Q: The target is uncharacterized protein y4eO from Sinorhizobium fredii.

Target sequence: MEAHMPAVAEMLKASEAAVVSRVSLRDVNRVIDEHILPEAFVSLDNGRHVLAGACSLIAFYFESARRLTSEERLFAIRIAEGRLARARTLPWSALLREDWTVHHEFLTIDLMPFMRGASERLDDLAAAREIVTSSPDILGGTPVVRGTRVPVYDVAASVAAGHSVERMLEAWPSLDAEKIRLASIYAEANPLRGRRRVFGDLPEGSVIVSDRRVARRRKTG

Starting minibinder sequence: MTVEELDKEFEEYYQIFKEFDGDDKLLKNLAYVFGEMRAHYVKRGMIDKEIFEKRMKEFLKKKFQ

Structure prediction before any mutation:
């Protein structure tokens, strides 16, 4: 149901656009810097933002690099941009019923998978936003998984450290695999400034059975 | 839509595609995108068909005479 997902014309932060487009934040910034998208799809006023619908074009641009020349890719993007600009007030369900094929000489380029992929990732982004809450009464306002006291960024850090879902569920029995997945999506879409939580070693809520062998031993020097 | 807005959009596509493909593909690419513009704007009643075609013809004549 698209009731909670960002609309086609909604402006997303660059980090959110990276998640939706399945590219790096660096790639989103490059698309903006190189003017691959028209200025109408980009805003710089309060940080970099990109039209949600245009994430489909970003995904296409990078995915097609091994199959199409830069000129063929840009031709398809320029045609698709025009269609998107003219359709940007449509709900996603209507937009996905439009024709997203582009013809360039003998070549037919189908952008529908990228439109559909962006729509699906926007659903994921909306779901990720829904499972996160902040309250001054919970860990000083730290974002947590709703209904728990588990910090979202600690879950995401554990995922980034390569911990298995099984291990994480043992450490955080109030979670499930879907909430762990969505926490990772949330953290990618809302990265912390600086390197504050580079920790995968011990998920929050873990029970430390023994630390006797932890060397607190000081040594001189 | 106004004639001025339409002419501006024609010019924007001309500048984009002139940079891409050189002269031998430019007219073909413009015909493609102007056909899409006609389908969208005329079928939705945003501009009259005869006006669109007149402006398009004059634009192409000016650029490719």
């Amino acid at each position: 149901m698209e009731a909670h997902m960002p609309a086609v014309a909604e402006m997303l932060k660059a980090s959110e656009a990276a998640v939706v487009s399945r590219v790096s934040l660096r790639d989103v910034n490059r698309v903006i810097d190189e003017h691959i998208l028209p200025e109408a799809f980009v805003s710089l006023d309060n940080g970099r933002h990109v039209l949600a619908g245009a994430c489909s074009l970003i995904a296409f641009y990078f995915e097609s690099a091994r199959r199409l020349t830069s000129e063929e890719r840009l031709f398809a993007i320029r045609i698709a941009e025009g269609r998107l600009a003219r359709a940007r007030t449509l709900p996603w369900s209507a937009l996905l019923r439009e024709d997203w094929t582009v013809h360039h000489e003998f070549l037919t380029i189908d952008l529908m998978p990228f439109m559909r992929g962006a729509s699906e990732r926007l659903d994921d982004l909306a779901a990720a936003r829904e499972i996160v809450t902040s309250s001054p009464d919970i860990l000083g306002g730290t974002p947590v998984v709703r209904g728990t006291r588990v910090p979202v960024y600690d879950v995401a850090a554990s995922v980034a450290a390569g911990h298995s879902v099984e291990r994480m569920l043992e450490a955080w029995p109030s979670l499930d695999a879907e909430k762990i997945r969505l926490a990772s999506i949330y953290a990618e879409a809302n990265p912390l400034r600086g390197r504050r939580r580079v920790f995968g070693d011990l998920p929050e809520g873990s029970v430390i059975v023994s630390d006797r062998r932890v060397a607190r031993r000081r040594k001189t020097g | 839509m106004t004639v001025e807005e339409l002419d501006k959009e024609f010019e924007e596509y001309y500048q984009i595609f002139k940079e891409f493909d050189g002269d031998d593909k430019l007219l073909k690419n413009l015909a493609y995108v102007f056909g899409e513009m006609r389908a969208h704007y005329v079928k939705r009643g945003m501009i009259d068909k005869e006006i669109f075609e007149k402006r398009m013809k004059e634009f192409l004549k000016k650029k490719f005479q």

All structures and outcomes here are computed predictions, and none has been checked by experiment.

How is the binder edit E36Q predicted to affect complex formation with the target?

A: Complex formation is predicted to be disfavoured. Glu36, in the binder's second helix, becomes a neutral amide of about the same length. Neither version has a reliably modelled position on the target, so it is only an inference that the negative charge matters. The starting design remains the parent sequence, the best so far and the basis for the next edit.

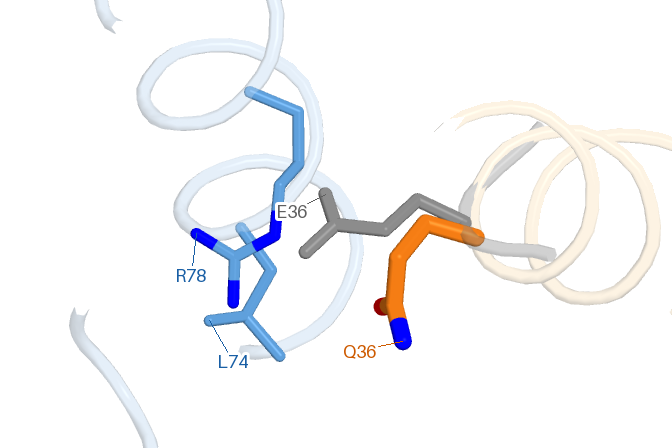
E36Q near target Leu74 and Arg78, with the old binder laid onto the new pose, the old side chain gray, the new one orange and target residues blue. Throughout, dashed lines are the polar contacts of just the one model drawn; the discussion ignores those that don't recur across predictions.

Q: Does Y32A help, hurt or make no difference?

A: It is predicted to hurt. Alanine removes the aromatic ring and hydroxyl of Tyr32 from the binder's second helix. Alanine generally suits helices, so the cost may lie in lost side-chain surface, but the binder's placement is too uncertain to identify a lost contact. Tyr32 stays.

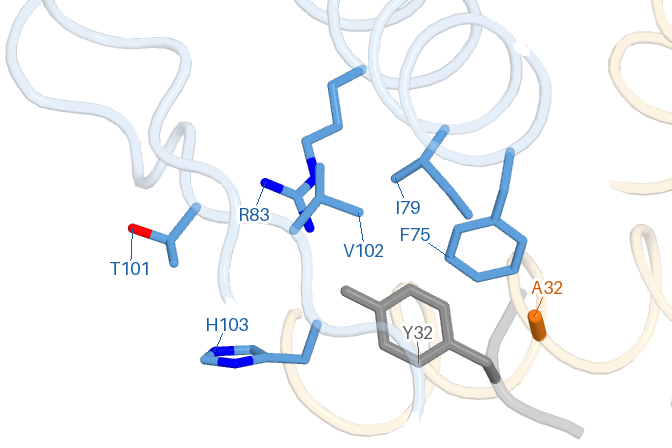
Y32A with target Phe75, Ile79, Arg83 and Thr101 to His103.

Q: Gain, loss or no change from Y32E?

A: A predicted loss. The same binder position now carries a flexible acid, and the complex is unresolved before and after. A negative charge appears to be no substitute for the ring, and the parent sequence is kept.

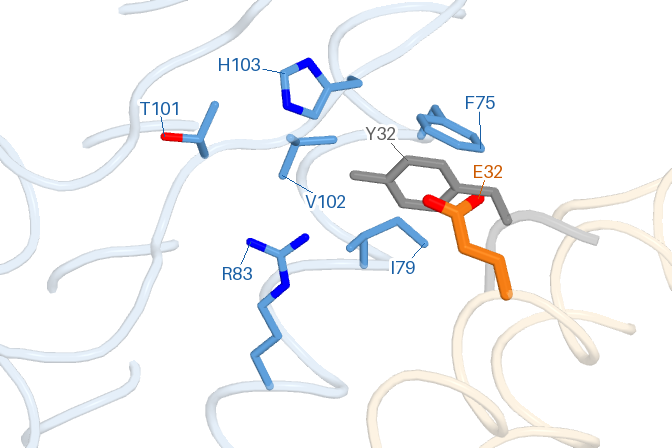
Y32E alongside target Phe75, Ile79, Arg83 and Thr101 to His103.

Q: Does the F20K variant gain or lose affinity compared with the parent sequence?

A: It is predicted to lose affinity. Phe20, at the end of the binder's first helix, trades a hydrophobic ring for a long, positively charged chain. The ring may offer a useful packing surface, though neither version docks clearly enough to show it. The edit is dropped.

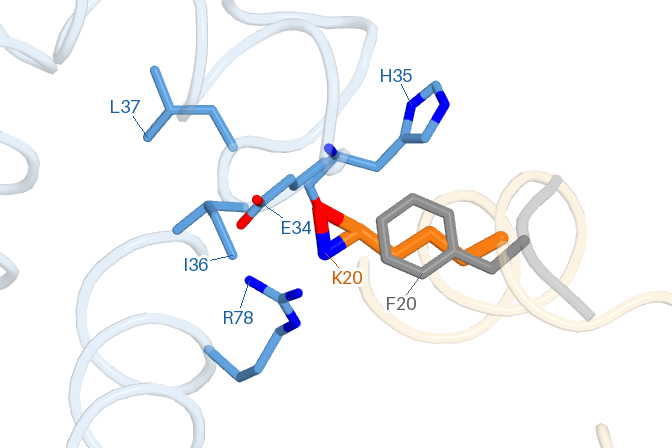
F20K with target Glu34 to Leu37 and Arg78, the old binder overlaid on the new pose.

Q: Is I16Q positive, negative or null for affinity?

A: Negative, according to the prediction. Ile16 in the binder's first helix is branched and nonpolar, whereas glutamine is polar and costlier to bury. That could account for the result, but there is no dependable interface to check it against. Ile16 is retained.

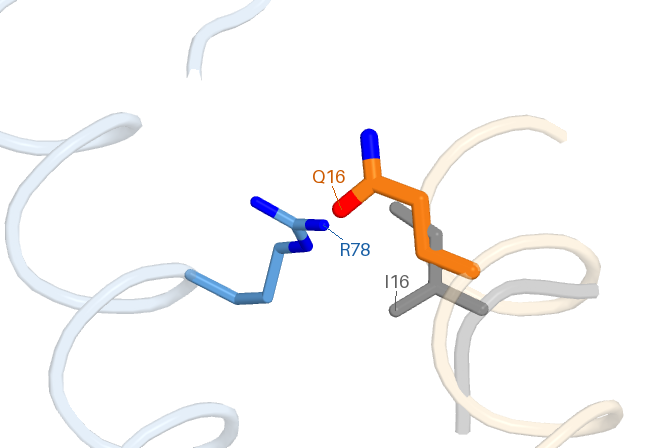
I16Q shown with target Arg78.

Q: Does Y32K compromise recognition of the target, improve it or leave it alone?

A: Recognition is predicted to be compromised. The binding geometry is still unsettled, but binder position 32 has now fared worse with a small, an acidic and a basic side chain. This suggests that what matters is the tyrosine itself more than any charge, and it stays.

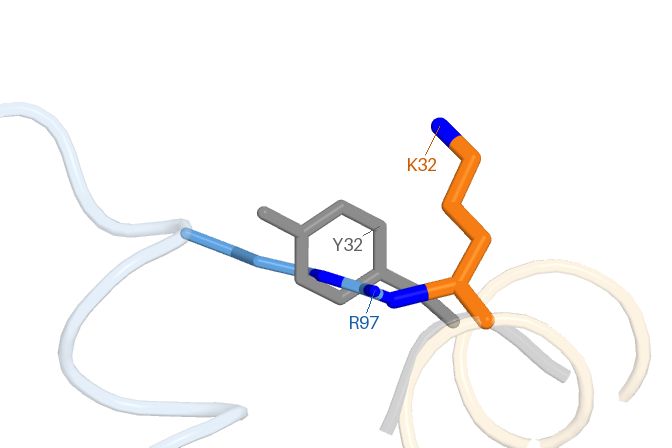
Y32K with target Arg97, the old binder superimposed on the new pose.

Q: What is the outcome of Y32N for complex formation?

A: Complex formation is predicted to be disfavoured. Like tyrosine, asparagine is neutral and can form hydrogen bonds, but it lacks the reach and the broad flat face. Polarity alone therefore seems insufficient, although no trustworthy contacts support that reading. The parent sequence is unchanged.

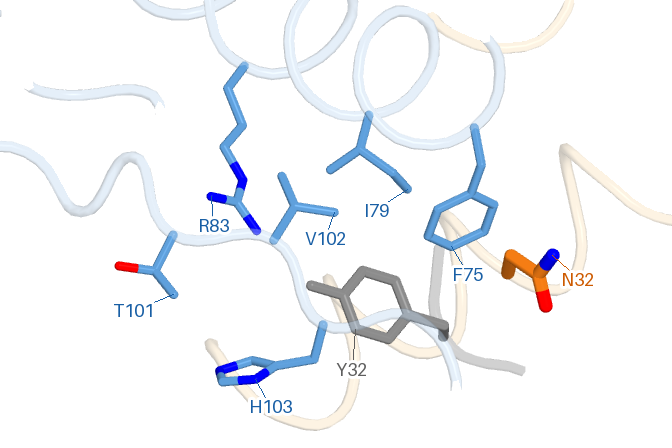
Y32N shown with target Phe75, Ile79, Arg83 and Thr101 to His103.

Q: How does E36W rate: helpful, harmful or neutral?

A: Harmful, in the prediction. A bulky aromatic group replaces the acid in the binder's second helix, and the binder still has no well-defined seat. Tryptophan and glutamine both remove the negative charge, which may be their shared drawback. The edit is not kept.

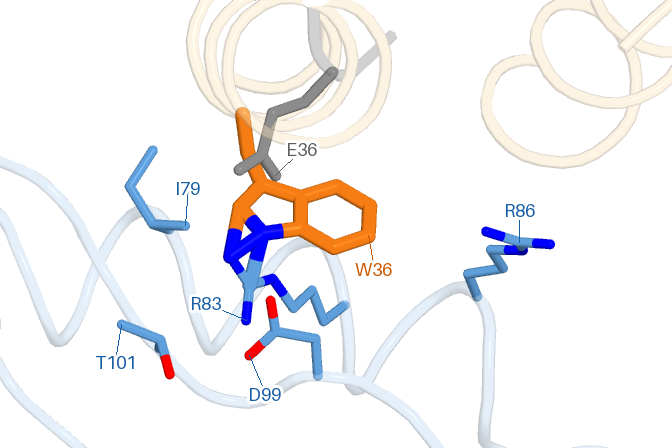
E36W with target Ile79, Arg83, Arg86, Asp99 and Thr101.

Q: Gain, loss or no change from F17L?

A: A computed loss. Leucine keeps position 17 of the binder's first helix hydrophobic, but it is smaller and not aromatic. Size or shape may count here, though both models of the complex are too doubtful to say how. Phe17 stays.

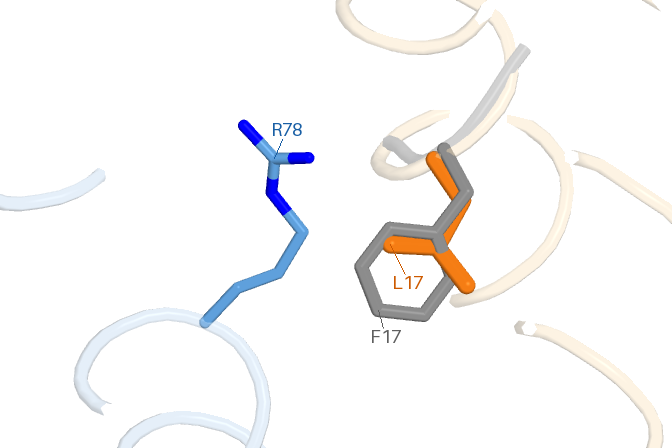
F17L with target Arg78, the old binder laid onto the new pose.

Q: Compared with the parent sequence, does the Y41F variant gain or lose affinity?

A: It is expected to lose affinity. The edit removes only the hydroxyl of Tyr41 in the binder's second helix. With neither version firmly placed on the target, contacts do not explain the result. Tyr41 is kept.

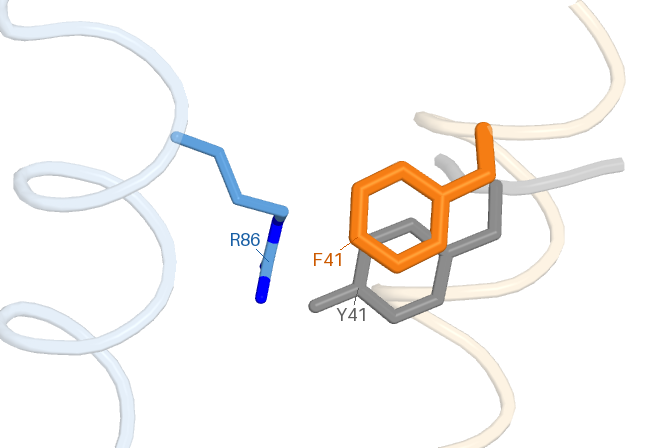
Y41F shown with target Arg86.

Q: Would you rate E36D as positive, negative or null for affinity?

A: Positive, according to the prediction. With Glu36 the binder has no reliable placement. With Asp36 it settles onto the target, and the new side chain rests against target Arg83 and forms salt bridges with Arg83 and Arg86. Aspartate keeps the charge that glutamine and tryptophan remove, but is one methylene shorter than glutamate. The likely lesson is that this basic stretch of target helix suits an acid held close to the binder's backbone. This variant becomes the parent sequence.

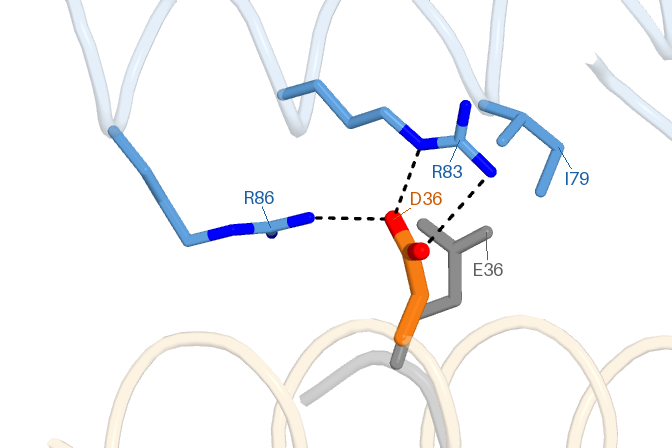
E36D with target Ile79, Arg83 and Arg86.

Q: Is recognition of the target compromised, improved or unaffected by E19K?

A: Recognition is predicted to improve greatly. Glu19 in the binder's first helix has no consistent partner on the target, whereas Lys19 forms a salt bridge with target Glu39. Elsewhere, the salt bridge to target Glu71 passes from binder Lys25 to binder Lys28. Reversing the charge probably makes this part of the binder a better match for nearby target acids. E19K joins E36D in the parent sequence.

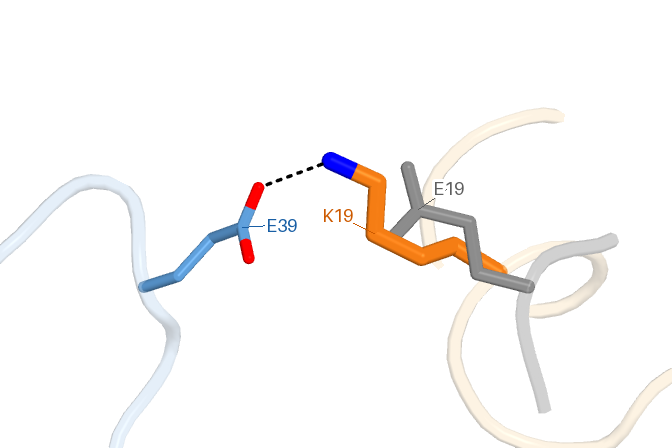
E19K with target Glu39, the old binder overlaid on the new pose.

Q: What does R44I do to complex formation?

A: Complex formation is predicted to be strongly disfavoured. Arg44, in the loop after the binder's second helix, lies against target Asp99 and forms a salt bridge with it. Isoleucine has neither the charge nor the length to do so, and the variant no longer docks convincingly. The ion pair appears to be an important anchor, so Arg44 stays.

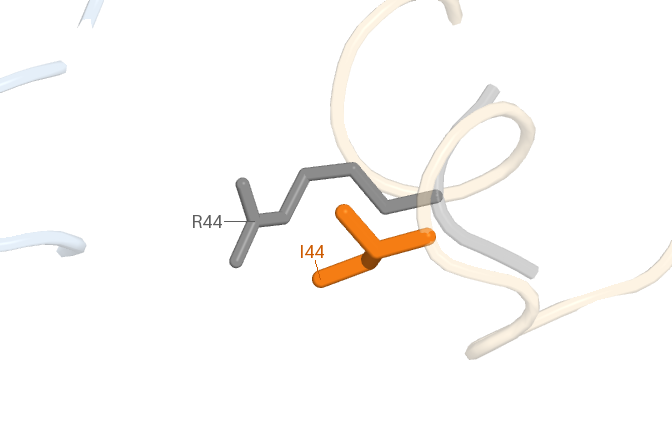
R44I with the old binder laid onto the new pose and no target residue close enough to be drawn.

Q: Does F20Y help, hurt or make no difference?

A: It is predicted to help. Binder Phe20 touches target Leu74 and Arg78, while Tyr20 keeps only the Arg78 contact. Its neighbours gain salt bridges, binder Lys19 with target Glu81 and binder Asp21 with target Arg78, although binder Lys28 loses its bridge to target Glu71. The added hydroxyl shows no hydrogen bond of its own to the target, so the benefit may come from a shift that lines up the adjacent charges while the ring stays on the arginine. F20Y is carried forward.

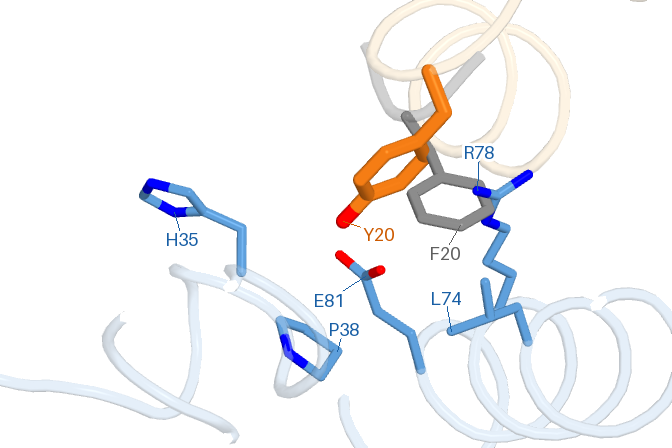
F20Y with target His35, Pro38, Leu74, Arg78 and Glu81.

Q: Gain, loss or no change from H40V?

A: A large predicted loss. His40 in the binder's second helix sits against target Arg83 and Asp99 and forms a hydrogen bond with Asp99. Valine is shorter and its side chain cannot make that bond, and the modelled complex becomes uncertain. This charged patch seems to need a polar partner, though valine's poorer fit in helices could contribute too. His40 is retained.

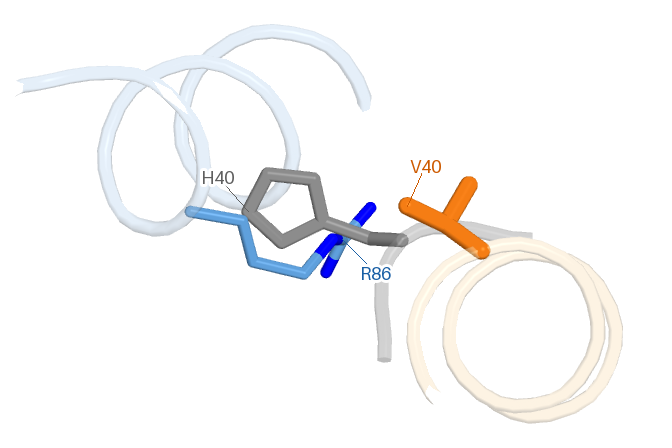
H40V with target Arg86, the old binder superimposed on the new pose.

Q: Does the N29W variant gain or lose affinity relative to the parent sequence?

A: Neither; predicted affinity is about the same. Asn29 in the binder's second helix only grazes target Phe75 and Arg78, whereas Trp29 lies against target Glu71 and Phe75. Hydrogen bonds appear from binder Tyr20 to target Glu81 and from binder Tyr32 to target Glu71, and binder Asp36 now meets target Phe75. However, binder Val33 loses its hydrophobic contacts with target Phe75 and Ile79. The gains and losses plausibly cancel, and the parent sequence keeps Asn29.

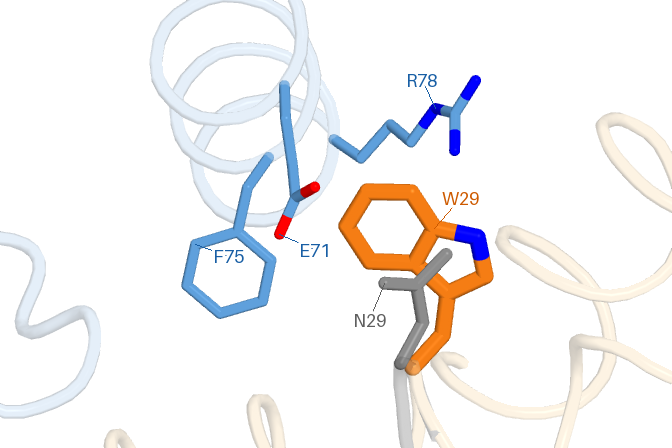
N29W with target Glu71, Phe75 and Arg78.

Q: Is D36E positive, negative or null for affinity?

A: Strongly negative, in the prediction. In the current parent sequence, Asp36 rests on target Ile79, forms a salt bridge with target Arg83 and accepts a hydrogen bond from the backbone of target His103. Restoring glutamate leaves the binder without a clear placement, even with Lys19 and Tyr20 present. Since the charge is the same, the extra length probably puts the carboxylate out of register with these partners. Asp36 stays.

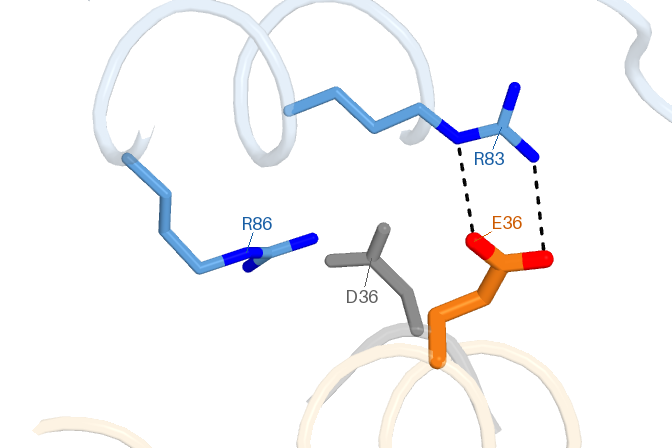
D36E with target Arg83 and Arg86, the old binder overlaid on the new pose.

Q: Does Y20H compromise recognition, improve it or leave it alone?

A: Recognition is predicted to be severely compromised. Binder Tyr20 leans on target Arg78, and with His20 no dependable arrangement emerges. Histidine's smaller, more polar ring may cover the arginine less well. Together with the lysine and phenylalanine results, this suggests a preference for a six-membered aromatic ring. Tyr20 is kept.

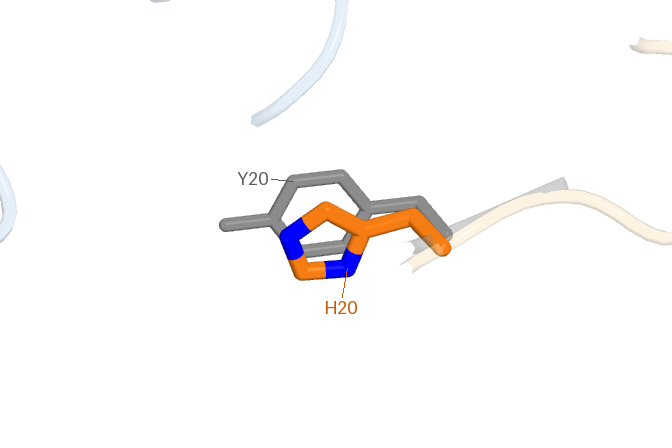
Y20H with the old binder laid onto the new pose and no target residue near enough to be shown.

Q: Which design ranks best overall?

A: The variant carrying E36D, E19K and F20Y. It ranks far above the starting design, and its interface is predicted with confidence.

Its sequence is: MTVEELDKEFEEYYQIFKKYDGDDKLLKNLAYVFGDMRAHYVKRGMIDKEIFEKRMKEFLKKKFQ

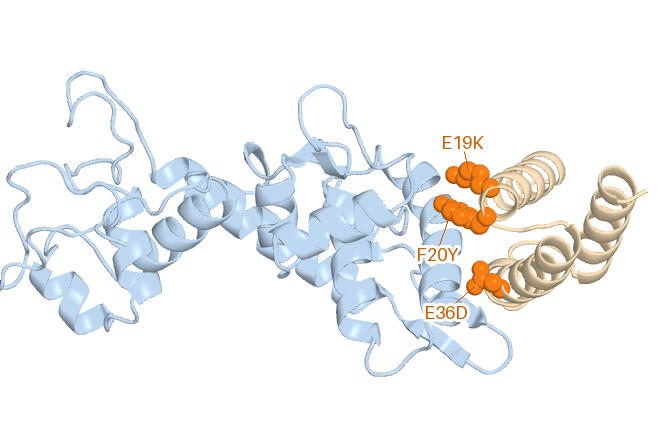
The whole final complex, with the target pale blue, the binder pale orange and the side chains changed by E19K, F20Y and E36D as orange spheres.

Q: What does this target want from a binder?

A: The predictions favour a binder that covers the target helix from Phe75 to Arg86 and reaches the neighbouring stretch from Asp99 to Glu105. On and just after the binder's second helix, they favour a short acid at position 36 for target Arg83 and the His103 backbone, with a hydrogen-bonding histidine at 40 and a positively charged arginine at 44 for target Asp99. On the first helix, they favour lysine at 19 for target Glu81 and an aromatic ring at 20, preferably tyrosine, against target Arg78.

Nonpolar and aromatic side chains fill out the modelled interface. Binder Ile16 lies on target Arg78 and Glu81, binder Phe17 and Val33 cover target Phe75 and Ile79, and binder Tyr32 meets target Phe75, His104 and Glu105. These contacts may explain the losses at positions 16, 17 and 32, although those comparisons involve a poorly defined complex. Binder Glu9, Glu12 and Tyr13 also engage target Arg86, and binder Asp21 pairs with target Arg78, but no variant tests those positions.

The predictions argue against lengthening or neutralizing the acid at binder position 36, putting branched hydrophobic residues at 40 or 44, using lysine or histidine at 20, making 16 polar, giving up the rings at 17 and 32, or removing the hydroxyl at 41. Extra bulk at 29 brings no predicted advantage, apparently because it trades existing contacts for new ones.